The target was a DUF4406 domain-containing protein.

Target sequence: MKAMLSQPMGGKSDVEIVETRERAIAVLESKGYEVVNTLFTDEWYSSKSMAERGVVQVPLCFLAKSLENMSLCDAVYYCKGWEYARGCKIEHDAAVAYGLKIIYEEEN

Starting nanobody (VHH), numbered sequentially along the chain: QVQLQESGGGLVQPGSSLRLSCAASGFTFSTYEMAWVRQAPGKGPEWVSSISGDSKTIWYATSVKGRFSISRDNPSKTLYLQMNSLRPEDSAVYYCARLPLLPGSDSDYYRGQGTQVTVSS

Folding the sequences together gives this model.
Amino acid sequence: MKAMLSQPMGGKSDVEIVETRERAIAVLESKGYEVVNTLFTDEWYSSKSMAERGVVQVPLCFLAKSLENMSLCDAVYYCKGWEYARGCKIEHDAAVAYGLKIIYEEEN
Amino acid sequence: QVQLQESGGGLVQPGSSLRLSCAASGFTFSTYEMAWVRQAPGKGPEWVSSISGDSKTIWYATSVKGRFSISRDNPSKTLYLQMNSLRPEDSAVYYCARLPLLPGSDSDYYRGQGTQVTVSS
């Protein structure tokens, strides 16, 4: 079983982002999921490739990679605050429309 | 909080040199690929150059290769662009950008306020 994270990143420090991500990964692994691609290693999404292809909307290009990762998954895990983050809302709509399992971070 | 502050722009004549600087704070600078992006009035953003966290992978747009040199100083959290043999078509606002490290739903592409470079005779 594979899962992807949907994590708000805007306005947050890299420490906050990494800590939130590490907690989410631990939860998913405890449930028996393999977490898909936590780093960009695909040359197609390198700065060189983006520049050569004329990419001007960099966040949208990374969202496209995120949706590609989602196609490999059985589930998507939504971190707290996702409903206020543009990219998370788009990924949520895609997950619902294409019938992926949706897991929400617990509220306590 | 991620902050990027560019400086070093100005009004210069063709053939001149300028060195742009970008002071970074609020993140682990050495782990991120950094870039210079420029935007002229009425045009879309144009990639200028990028550099990996360890400075071992560097890329230049064809329009600036051989004239511009990107570098970084990780201890001082500073990104540089040395611009030589400046031309009128290099006139733009130059932005320091941090590329996202992690795949993210609301991507962490950060760009500074920009510094104006104007090359005119």
């Amino acid at each position: 079983m594979k899962a992807m994270l949907s994590q708000p990143m805007g306005g947050k420090s890299d420490v906050e982002i990494v800590e939130t991500r590490e907690r989410a990964i631990a939860v998913l692994e405890s449930k028996g999921y393999e977490v898909v691609n936590t780093l960009f290693t695909d040359e197609w999404y390198s700065s060189k490739s983006m520049a050569e292809r004329g990419v001007v909307q960099v966040p949208l290009c990374f969202l496209a990679k995120s949706l590609e990762n989602m196609s490999l998954c059985d589930a998507v895990y939504y971190c707290k605050g996702w409903e206020y983050a543009r990219g998370c809302k788009i990924e949520h709509d895609a997950a619902v429309a294409y019938g992926l399992k949706i897991i929400y971070e617990e509220e306590n | 909080q991620v902050q990027l502050q560019e400086s070093g722009g100005g009004l210069v004549q063709p053939g001149s040199s300028l060195r742009l600087s970008c002071a970074a704070s609020g993140f682990t600078f050495s782990t991120y690929e950094m870039a210079w992006v420029r935007q002229a009035p009425g045009k879309g953003p144009e990639w200028v150059s990028s550099i990996s966290g360890d400075s071992k992978t560097i890329w230049y747009a064809t329009s600036v290769k051989g004239r511009f040199s990107i570098s970084r100083d990780n201890p001082s959290k500073t990104l540089y662009l040395q611009m030589n043999s400046l031309r009128p078509e290099d006139s733009a606002v130059y932005y320091c950008a941090r590329l996202p490290l992690l795949p993210g739903s609301d991507s962490d592409y950060y760009r500074g306020q920009g510094t104006q470079v104007t090359v005119s005779s």

All structures and binding outcomes described here were computed, and none was measured.

The first candidate combined P100I and P103Y in the binder's CDR3. P100 had rested on target F62, and P103 on target loop residues T38, L39 and F40. It ranked worse than the starting design, which remained the running best. No reliable pose emerged. The prolines may have held CDR3 in a suitable shape, but their effects could not be separated.

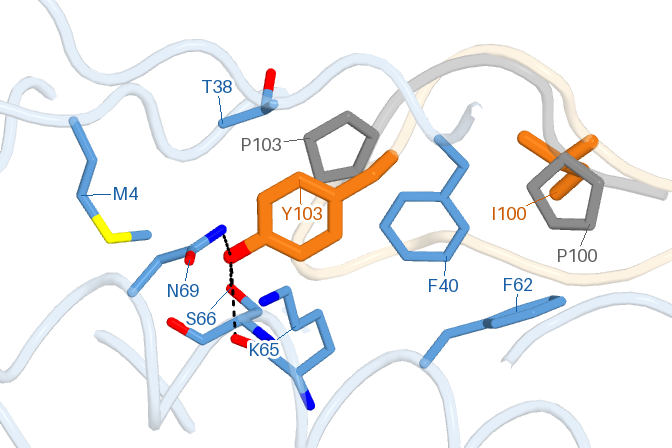
P103Y and P100I near target T38, F40 and F62, with old side chains in gray, new ones in orange and target residues in blue. Each close-up shows one of several predicted models, with close polar atoms joined by dashes; the text goes by what most predictions agree on, which may be fewer bonds.

D108Y replaced a CDR3 aspartate that lay against target M9. Predicted binding was far weaker, and the change was dropped. The complex was too uncertain to show whether lost charge or added bulk was responsible.

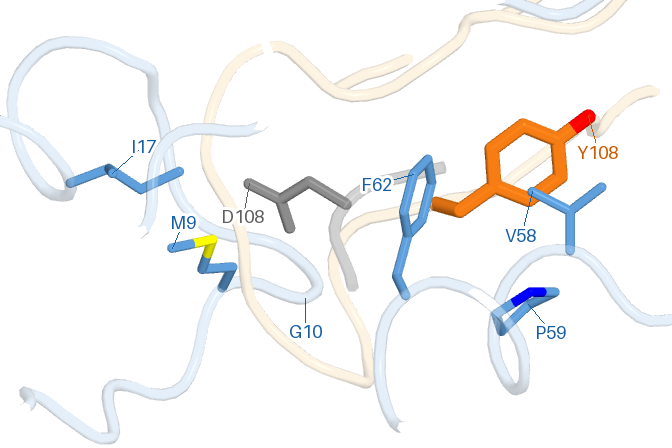
D108Y with target M9, G10, P59 and F62.

L99F and S105A came together in CDR3. L99 had touched target S47, while S105 had hydrogen-bonded to target S6 and E91 and sat against G87 and C88. The candidate ranked better and became the running best. F99 reached target F40, M50 and F62 as well as S47. A105 met target L63, G87 and E91, bonding to E91 through its backbone. The phenyl ring plausibly filled a hydrophobic patch that leucine had not reached, although neither change was tested alone.

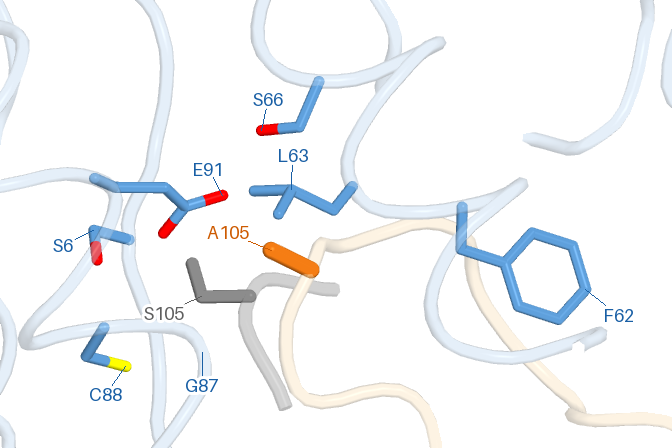
S105A among target S6, L63, G87, C88 and E91.

The next candidate paired E33L in CDR1 with P103N in CDR3. E33 had hydrogen-bonded to target S47, and P103 had lain along target T38 to F40, its backbone bonded to target R21. The pair ranked far worse and was discarded. Without a dependable pose, the loss of a polar partner for S47 and a loosening of CDR3 both remained possible causes.

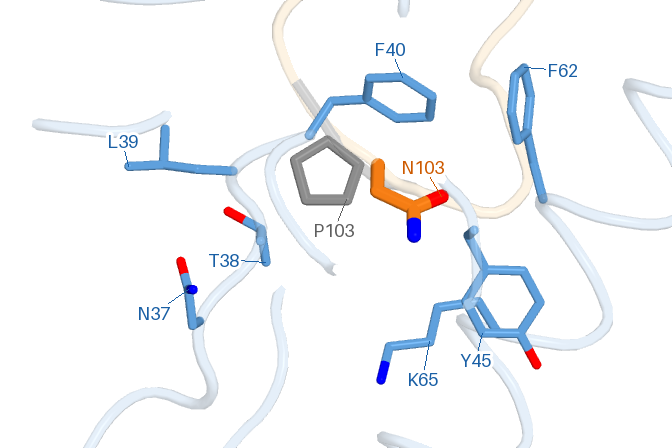
P103N beside target T38, L39 and F40.

F99V and Y110K altered both ends of CDR3, where F99 had contacted target F40, S47, M50 and F62, and Y110 had hydrogen-bonded to the backbone of target G11. This candidate was predicted to bind far more weakly than the running best. V99 made no persistent contact, and K110 only grazed G11. Valine was probably too short to reach the hydrophobic patch, and the lost hydrogen bond may have added to the cost.

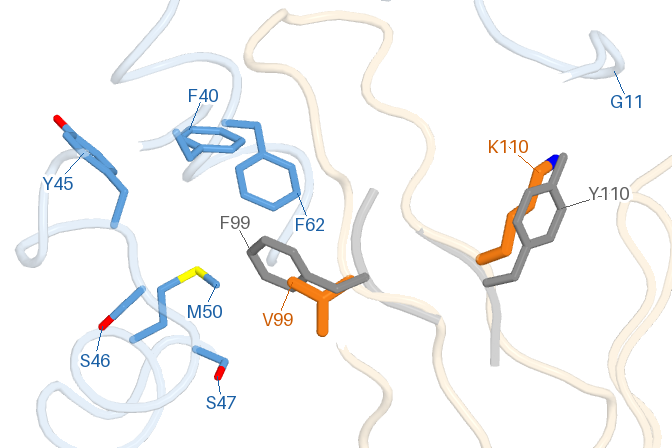
F99V and Y110K with target G11, F40, S47, M50 and F62.

L102M and A105Y changed the middle of CDR3. L102 had leaned on target R21, and A105 had fitted against target L63, G87 and E91. The result ranked far worse, and neither change was kept. The binder could not be placed with confidence, but a tyrosine ring may have been too large for the space that held alanine.

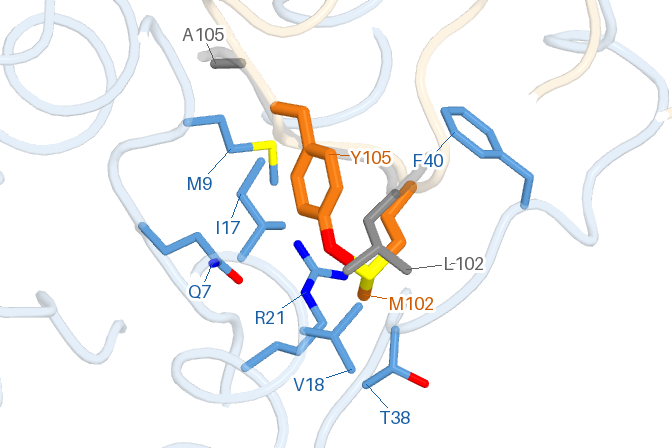
A105Y and L102M, laid onto the earlier design's pose, near target M9, I17, R21 and F40.

F99I was combined with A105S, a return to the starting serine. F99 had covered the target patch around M50 and F62, and A105 had touched target L63, G87 and E91. Binding was predicted to be weaker, so the running best stood. I99 only brushed target S47 and F62, while S105 met G87, C88 and E91 but not L63. As with valine, a branched aliphatic side chain at 99 seemed to lack the ring's reach, though the serine may also have contributed.

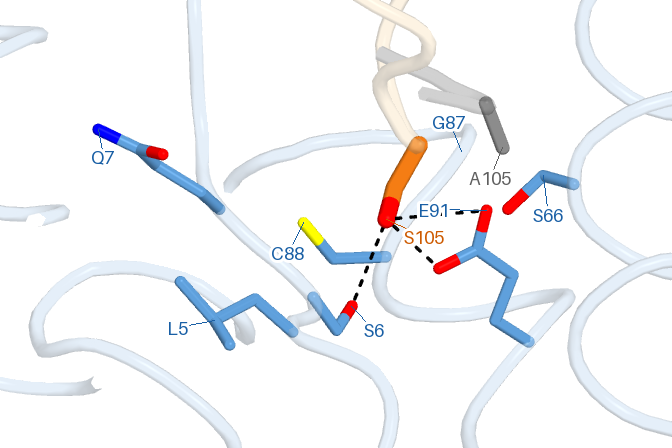
A105S near target S6, G87, C88 and E91.

T28N in CDR1 accompanied L101A in CDR3. T28 had hydrogen-bonded to target D14, whereas L101 had only skimmed target V18 and F40. This pair ranked better, and both changes were carried forward. N28 had no lasting contact, and A101 lightly touched target D14 and T41. Target D14 gained a hydrogen bond from binder Y32 and a contact from L102, while binder F99 and P100 lost target F40. Trimming a little-used leucine may have let the loops resettle, but the contacts did not clearly explain the gain.

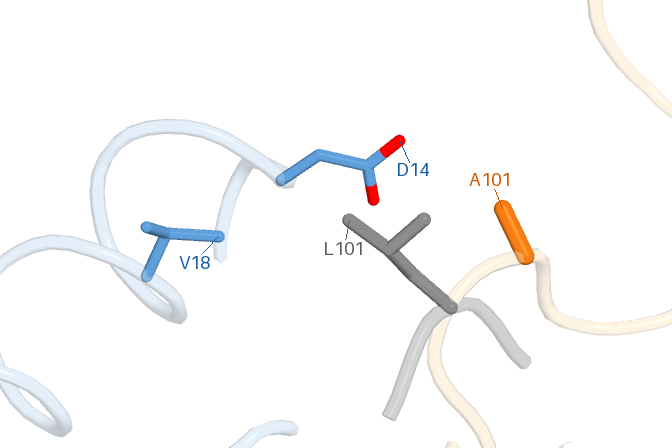
L101A beside target D14 and V18.

D106I replaced a CDR3 aspartate that sat among target P8, M9, A85 and G87 and hydrogen-bonded to the backbones of M9, G10, R86 and G87. On its own, this change ranked far worse and was dropped. No trustworthy pose was obtained. Backbone NH groups can cradle a carboxylate, and isoleucine, whose side chain accepts no hydrogen bonds, would probably have left such a site unsatisfied.

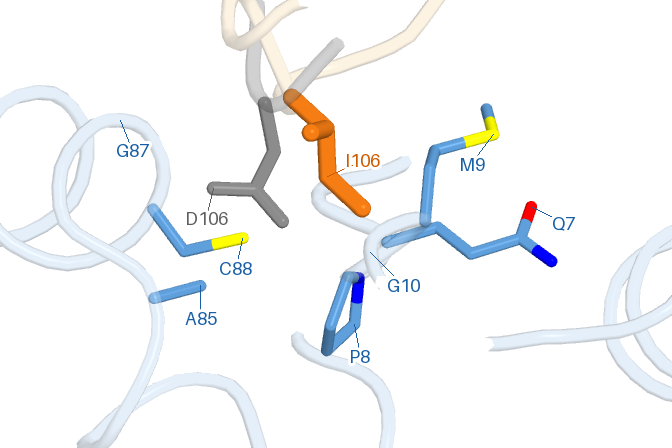
D106I among target P8, M9, G10, A85 and G87.

Y109I exchanged a CDR3 tyrosine that lay on target V58 and P59. The candidate was predicted to bind more tightly and became the running best. I109 kept the same partners, and neighbouring binder D108 gained a salt bridge to target R86, although framework W47 lost its contacts with target A51 and V55. A compact aliphatic side chain apparently sufficed for this nonpolar surface and may have helped D108 turn toward the arginine.

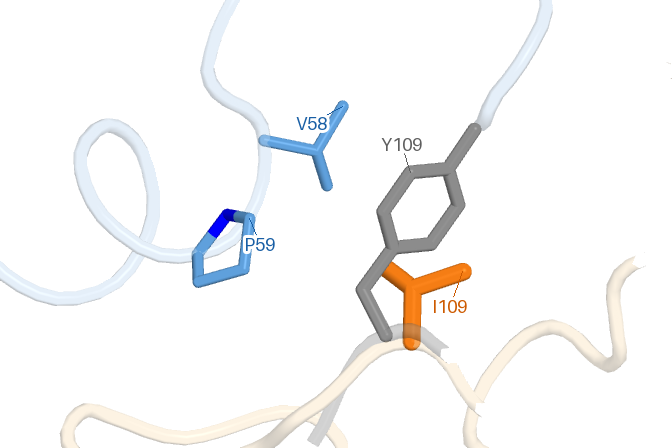
Y109I against target V58 and P59.

L102Y and A105P followed in CDR3. L102 had contacted target D14, I17 and L39, and A105 had contacted target L63 and E91. The pair ranked worse and was not kept. Both new residues retained those partners, with Y102 adding target V18 and P105 adding target M9, F40 and S66. The wider contact did not explain the result; crowding, or proline's restricted backbone and missing NH, may have offset it.

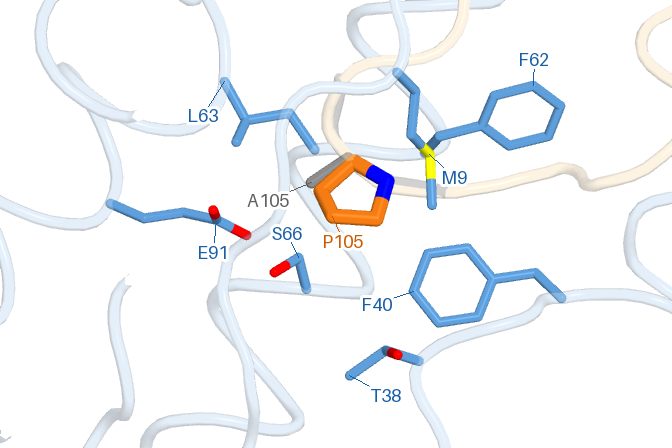
A105P among target M9, F40, L63, S66 and E91.

S107P and I109R altered the later part of CDR3. S107 had touched target F62 and bonded through its backbone to target R86, while I109 had covered target V58 and P59. Far weaker binding was predicted, leaving the running best unchanged. The pose was unresolved. Proline could have distorted the backbone next to binder D106, and arginine would have brought charge to a nonpolar surface.

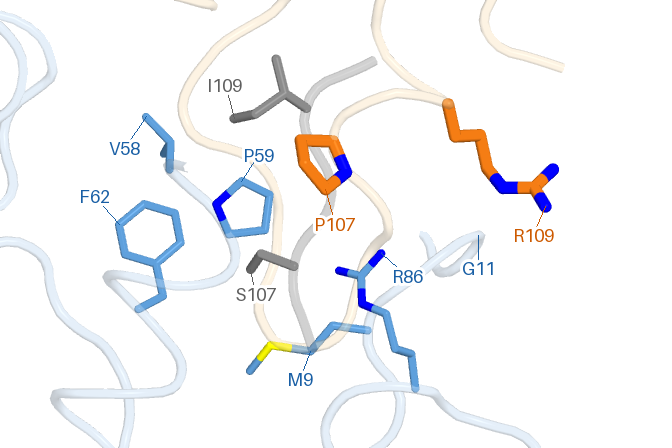
I109R and S107P, laid onto the earlier design's pose, with target V58, P59, F62 and R86.

F99H swapped the CDR3 ring that contacted target S47, M50 and F62 for a smaller, more polar one. It ranked worse, so phenylalanine stayed. H99 hydrogen-bonded to the backbone of target Y45 and touched S46 and S47, but no longer met M50 or F62. This single change suggested that reaching those hydrophobic residues mattered more than a new hydrogen bond, consistent with the leucine, valine and isoleucine variants.

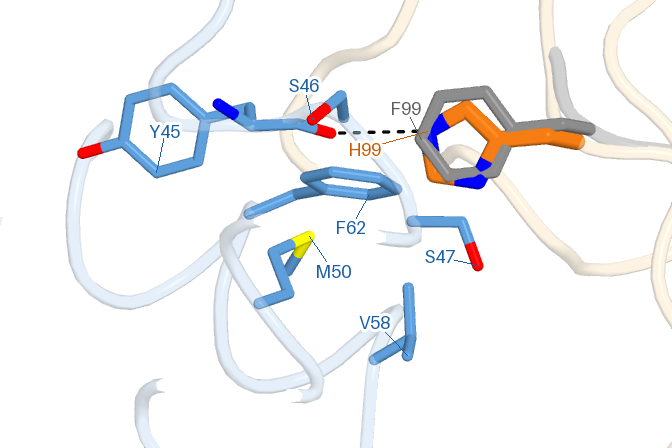
F99H near target Y45, S46, S47, M50 and F62.

Y32R in CDR1 was paired with D108P in CDR3. Y32 had hydrogen-bonded to target D14, and D108 had formed the salt bridge with target R86. The candidate ranked far worse and was set aside. R32 made its own salt bridge with D14, while P108 lay on target M9 and G10, and binder D106 lost its backbone-to-backbone bond with G10. The new charge pair seemingly could not make up for losing the old one and disturbing the loop.

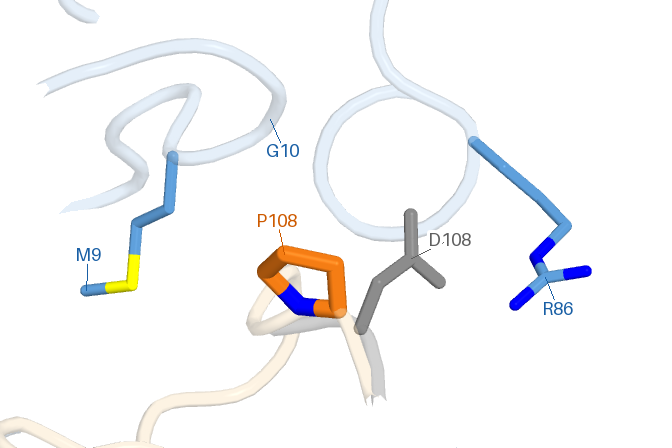
D108P with target M9, G10 and R86.

L102R and D108R placed arginines in CDR3, where L102 had met target D14, I17 and L39 and D108 had paired with target R86. Modelled binding was far weaker than for the running best. R102 touched only target V18, and R108 only target G10. Reversing the charge near R86 and giving up leucine's nonpolar contacts were both likely costs.

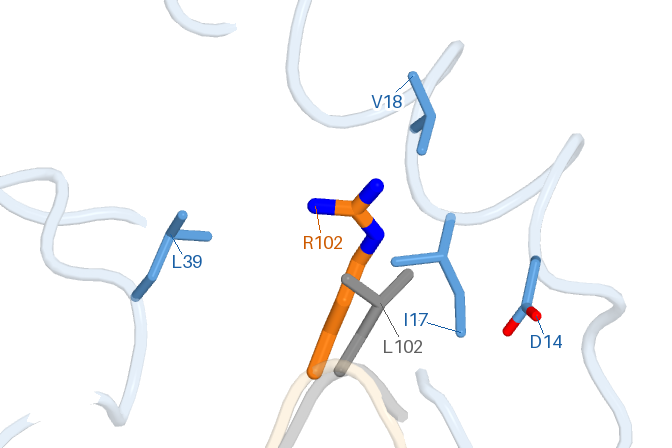
L102R near target D14, I17, V18 and L39.

P103T and D106Q came next in CDR3. P103 had rested on target F40 and F62, with a backbone-to-backbone bond to F40, and D106 had bonded to the target backbone at M9, G10, R86 and G87. This combination ranked far worse and was discarded. T103 preserved proline's contacts. Q106 bonded to target G87, C88 and E91, losing the bonds to M9, G10 and R86, and binder A105 lost target L63 and E91. The pattern suggested a poor fit for the longer, neutral glutamine, without excluding a cost from threonine.

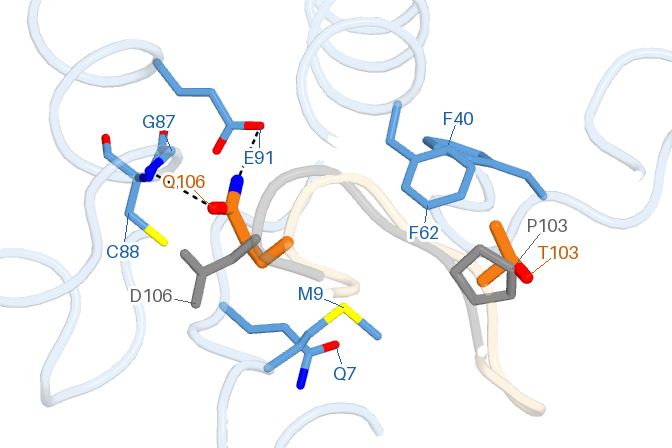
D106Q and P103T with target M9, F40, F62, G87, C88 and E91.

L102H and D108S replaced the leucine lying on target D14, I17 and L39 and the aspartate paired with target R86. The candidate was predicted to bind far more weakly, and the running best held. H102 kept D14 and I17 but traded L39 for target V18, while S108 scarcely reached R86. Since even a small residue at 108 accompanied a large drop, loss of the negative charge offered a common explanation for the variants there.

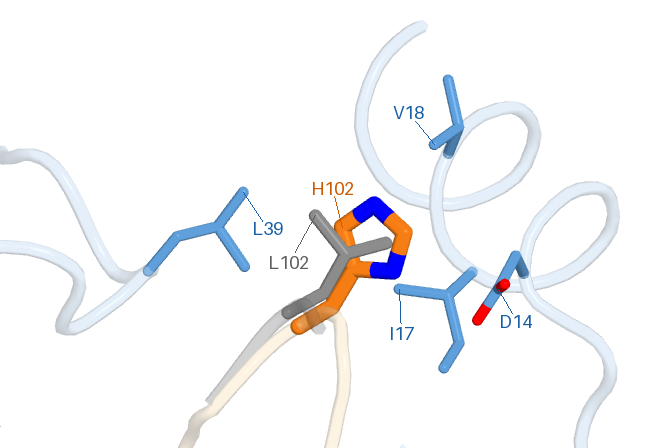
L102H beside target D14, I17, V18 and L39.

G104T and D106F enlarged two CDR3 residues. G104 had made glancing contact with target M9, T38, F40 and F62, and D106 had bonded to the target backbone around G10 and G87. The pair ranked far worse and was dropped. T104 touched target M9, and F106 spread over target S6, Q7, M9, G87, C88 and E91 without hydrogen bonds. Binder F99 also lost target F62. Added bulk probably displaced the loop while failing to replace the aspartate's polar bonds.

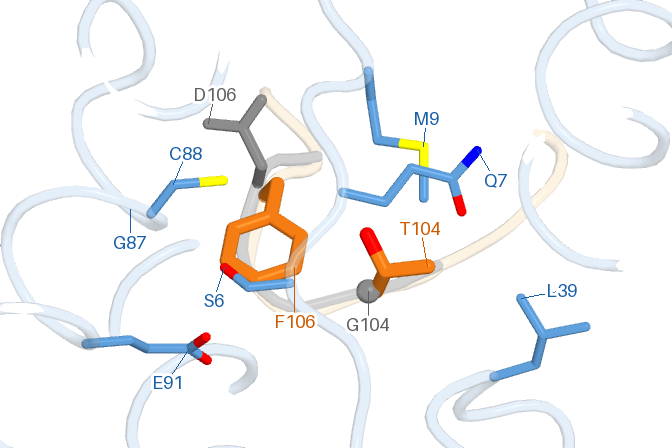
D106F and G104T among target S6, Q7, M9, G87, C88 and E91.

E33T in CDR1 was combined with W59L in CDR2. Both old residues had hydrogen-bonded to target S47, and W59 had also lain across target S47, K48 and A51. Predicted binding fell far below that of the running best. T33 hardly reached S47, L59 retained only K48, and framework W47 lost target V58. The shorter side chains appeared unable to hold this target helix, though their separate costs were unknown.

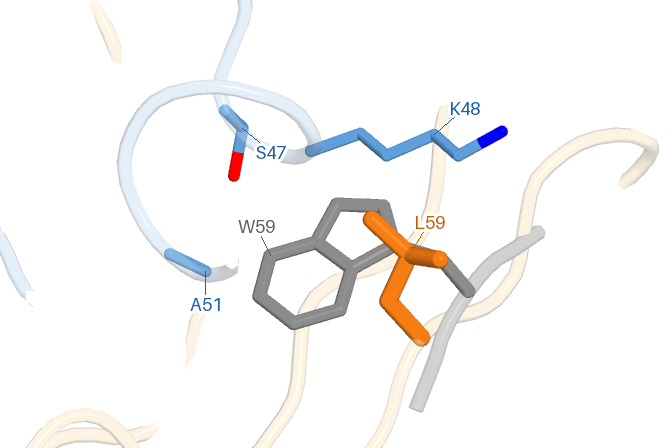
W59L beside target S47, K48 and A51.

The overall best design carried T28N, L99F, L101A, S105A and Y109I. It ranked far better than the starting design, and its interface was predicted with confidence.

Final sequence: QVQLQESGGGLVQPGSSLRLSCAASGFNFSTYEMAWVRQAPGKGPEWVSSISGDSKTIWYATSVKGRFSISRDNPSKTLYLQMNSLRPEDSAVYYCARFPALPGADSDIYRGQGTQVTVSS

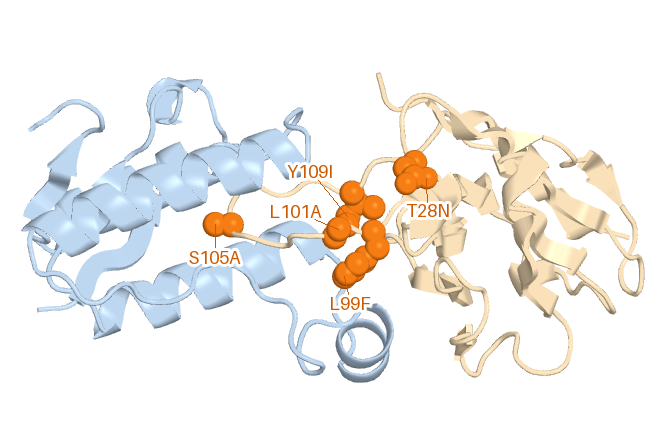
The whole final complex, with the target in pale blue, the binder in pale orange and side chains that differ from the start as orange spheres.

The predictions favored an interface carried mainly by CDR3, with the clearest evidence coming from single changes at binder positions 99, 106, 108 and 109. They favored phenylalanine at 99 to reach target M50 and F62, and aspartate at 106 to bond to the target backbone at M9, G10, R86 and G87. Aspartate was also preferred at 108, where it could pair with target R86, and isoleucine over tyrosine at 109, against target V58 and P59.

Paired changes gave less direct support to a small alanine at 105 beside target L63 and E91, to leucine at 102 against target I17 and L39, and to keeping binder P100, P103, G104 and S107, which may have shaped the loop. Similar evidence favored hydrogen-bonding side chains at the edges: binder E33 and W59 at target S47, Y32 at target D14, and Y110 at target G11. Candidates ranked worse when they removed either aspartate at 106 or 108, put a smaller or more polar residue in place of F99, added bulk at 104 or 105, or brought new prolines or positive charges into CDR3. Touching more of the target was not enough: the predictions favored side chains whose size and chemistry matched each site.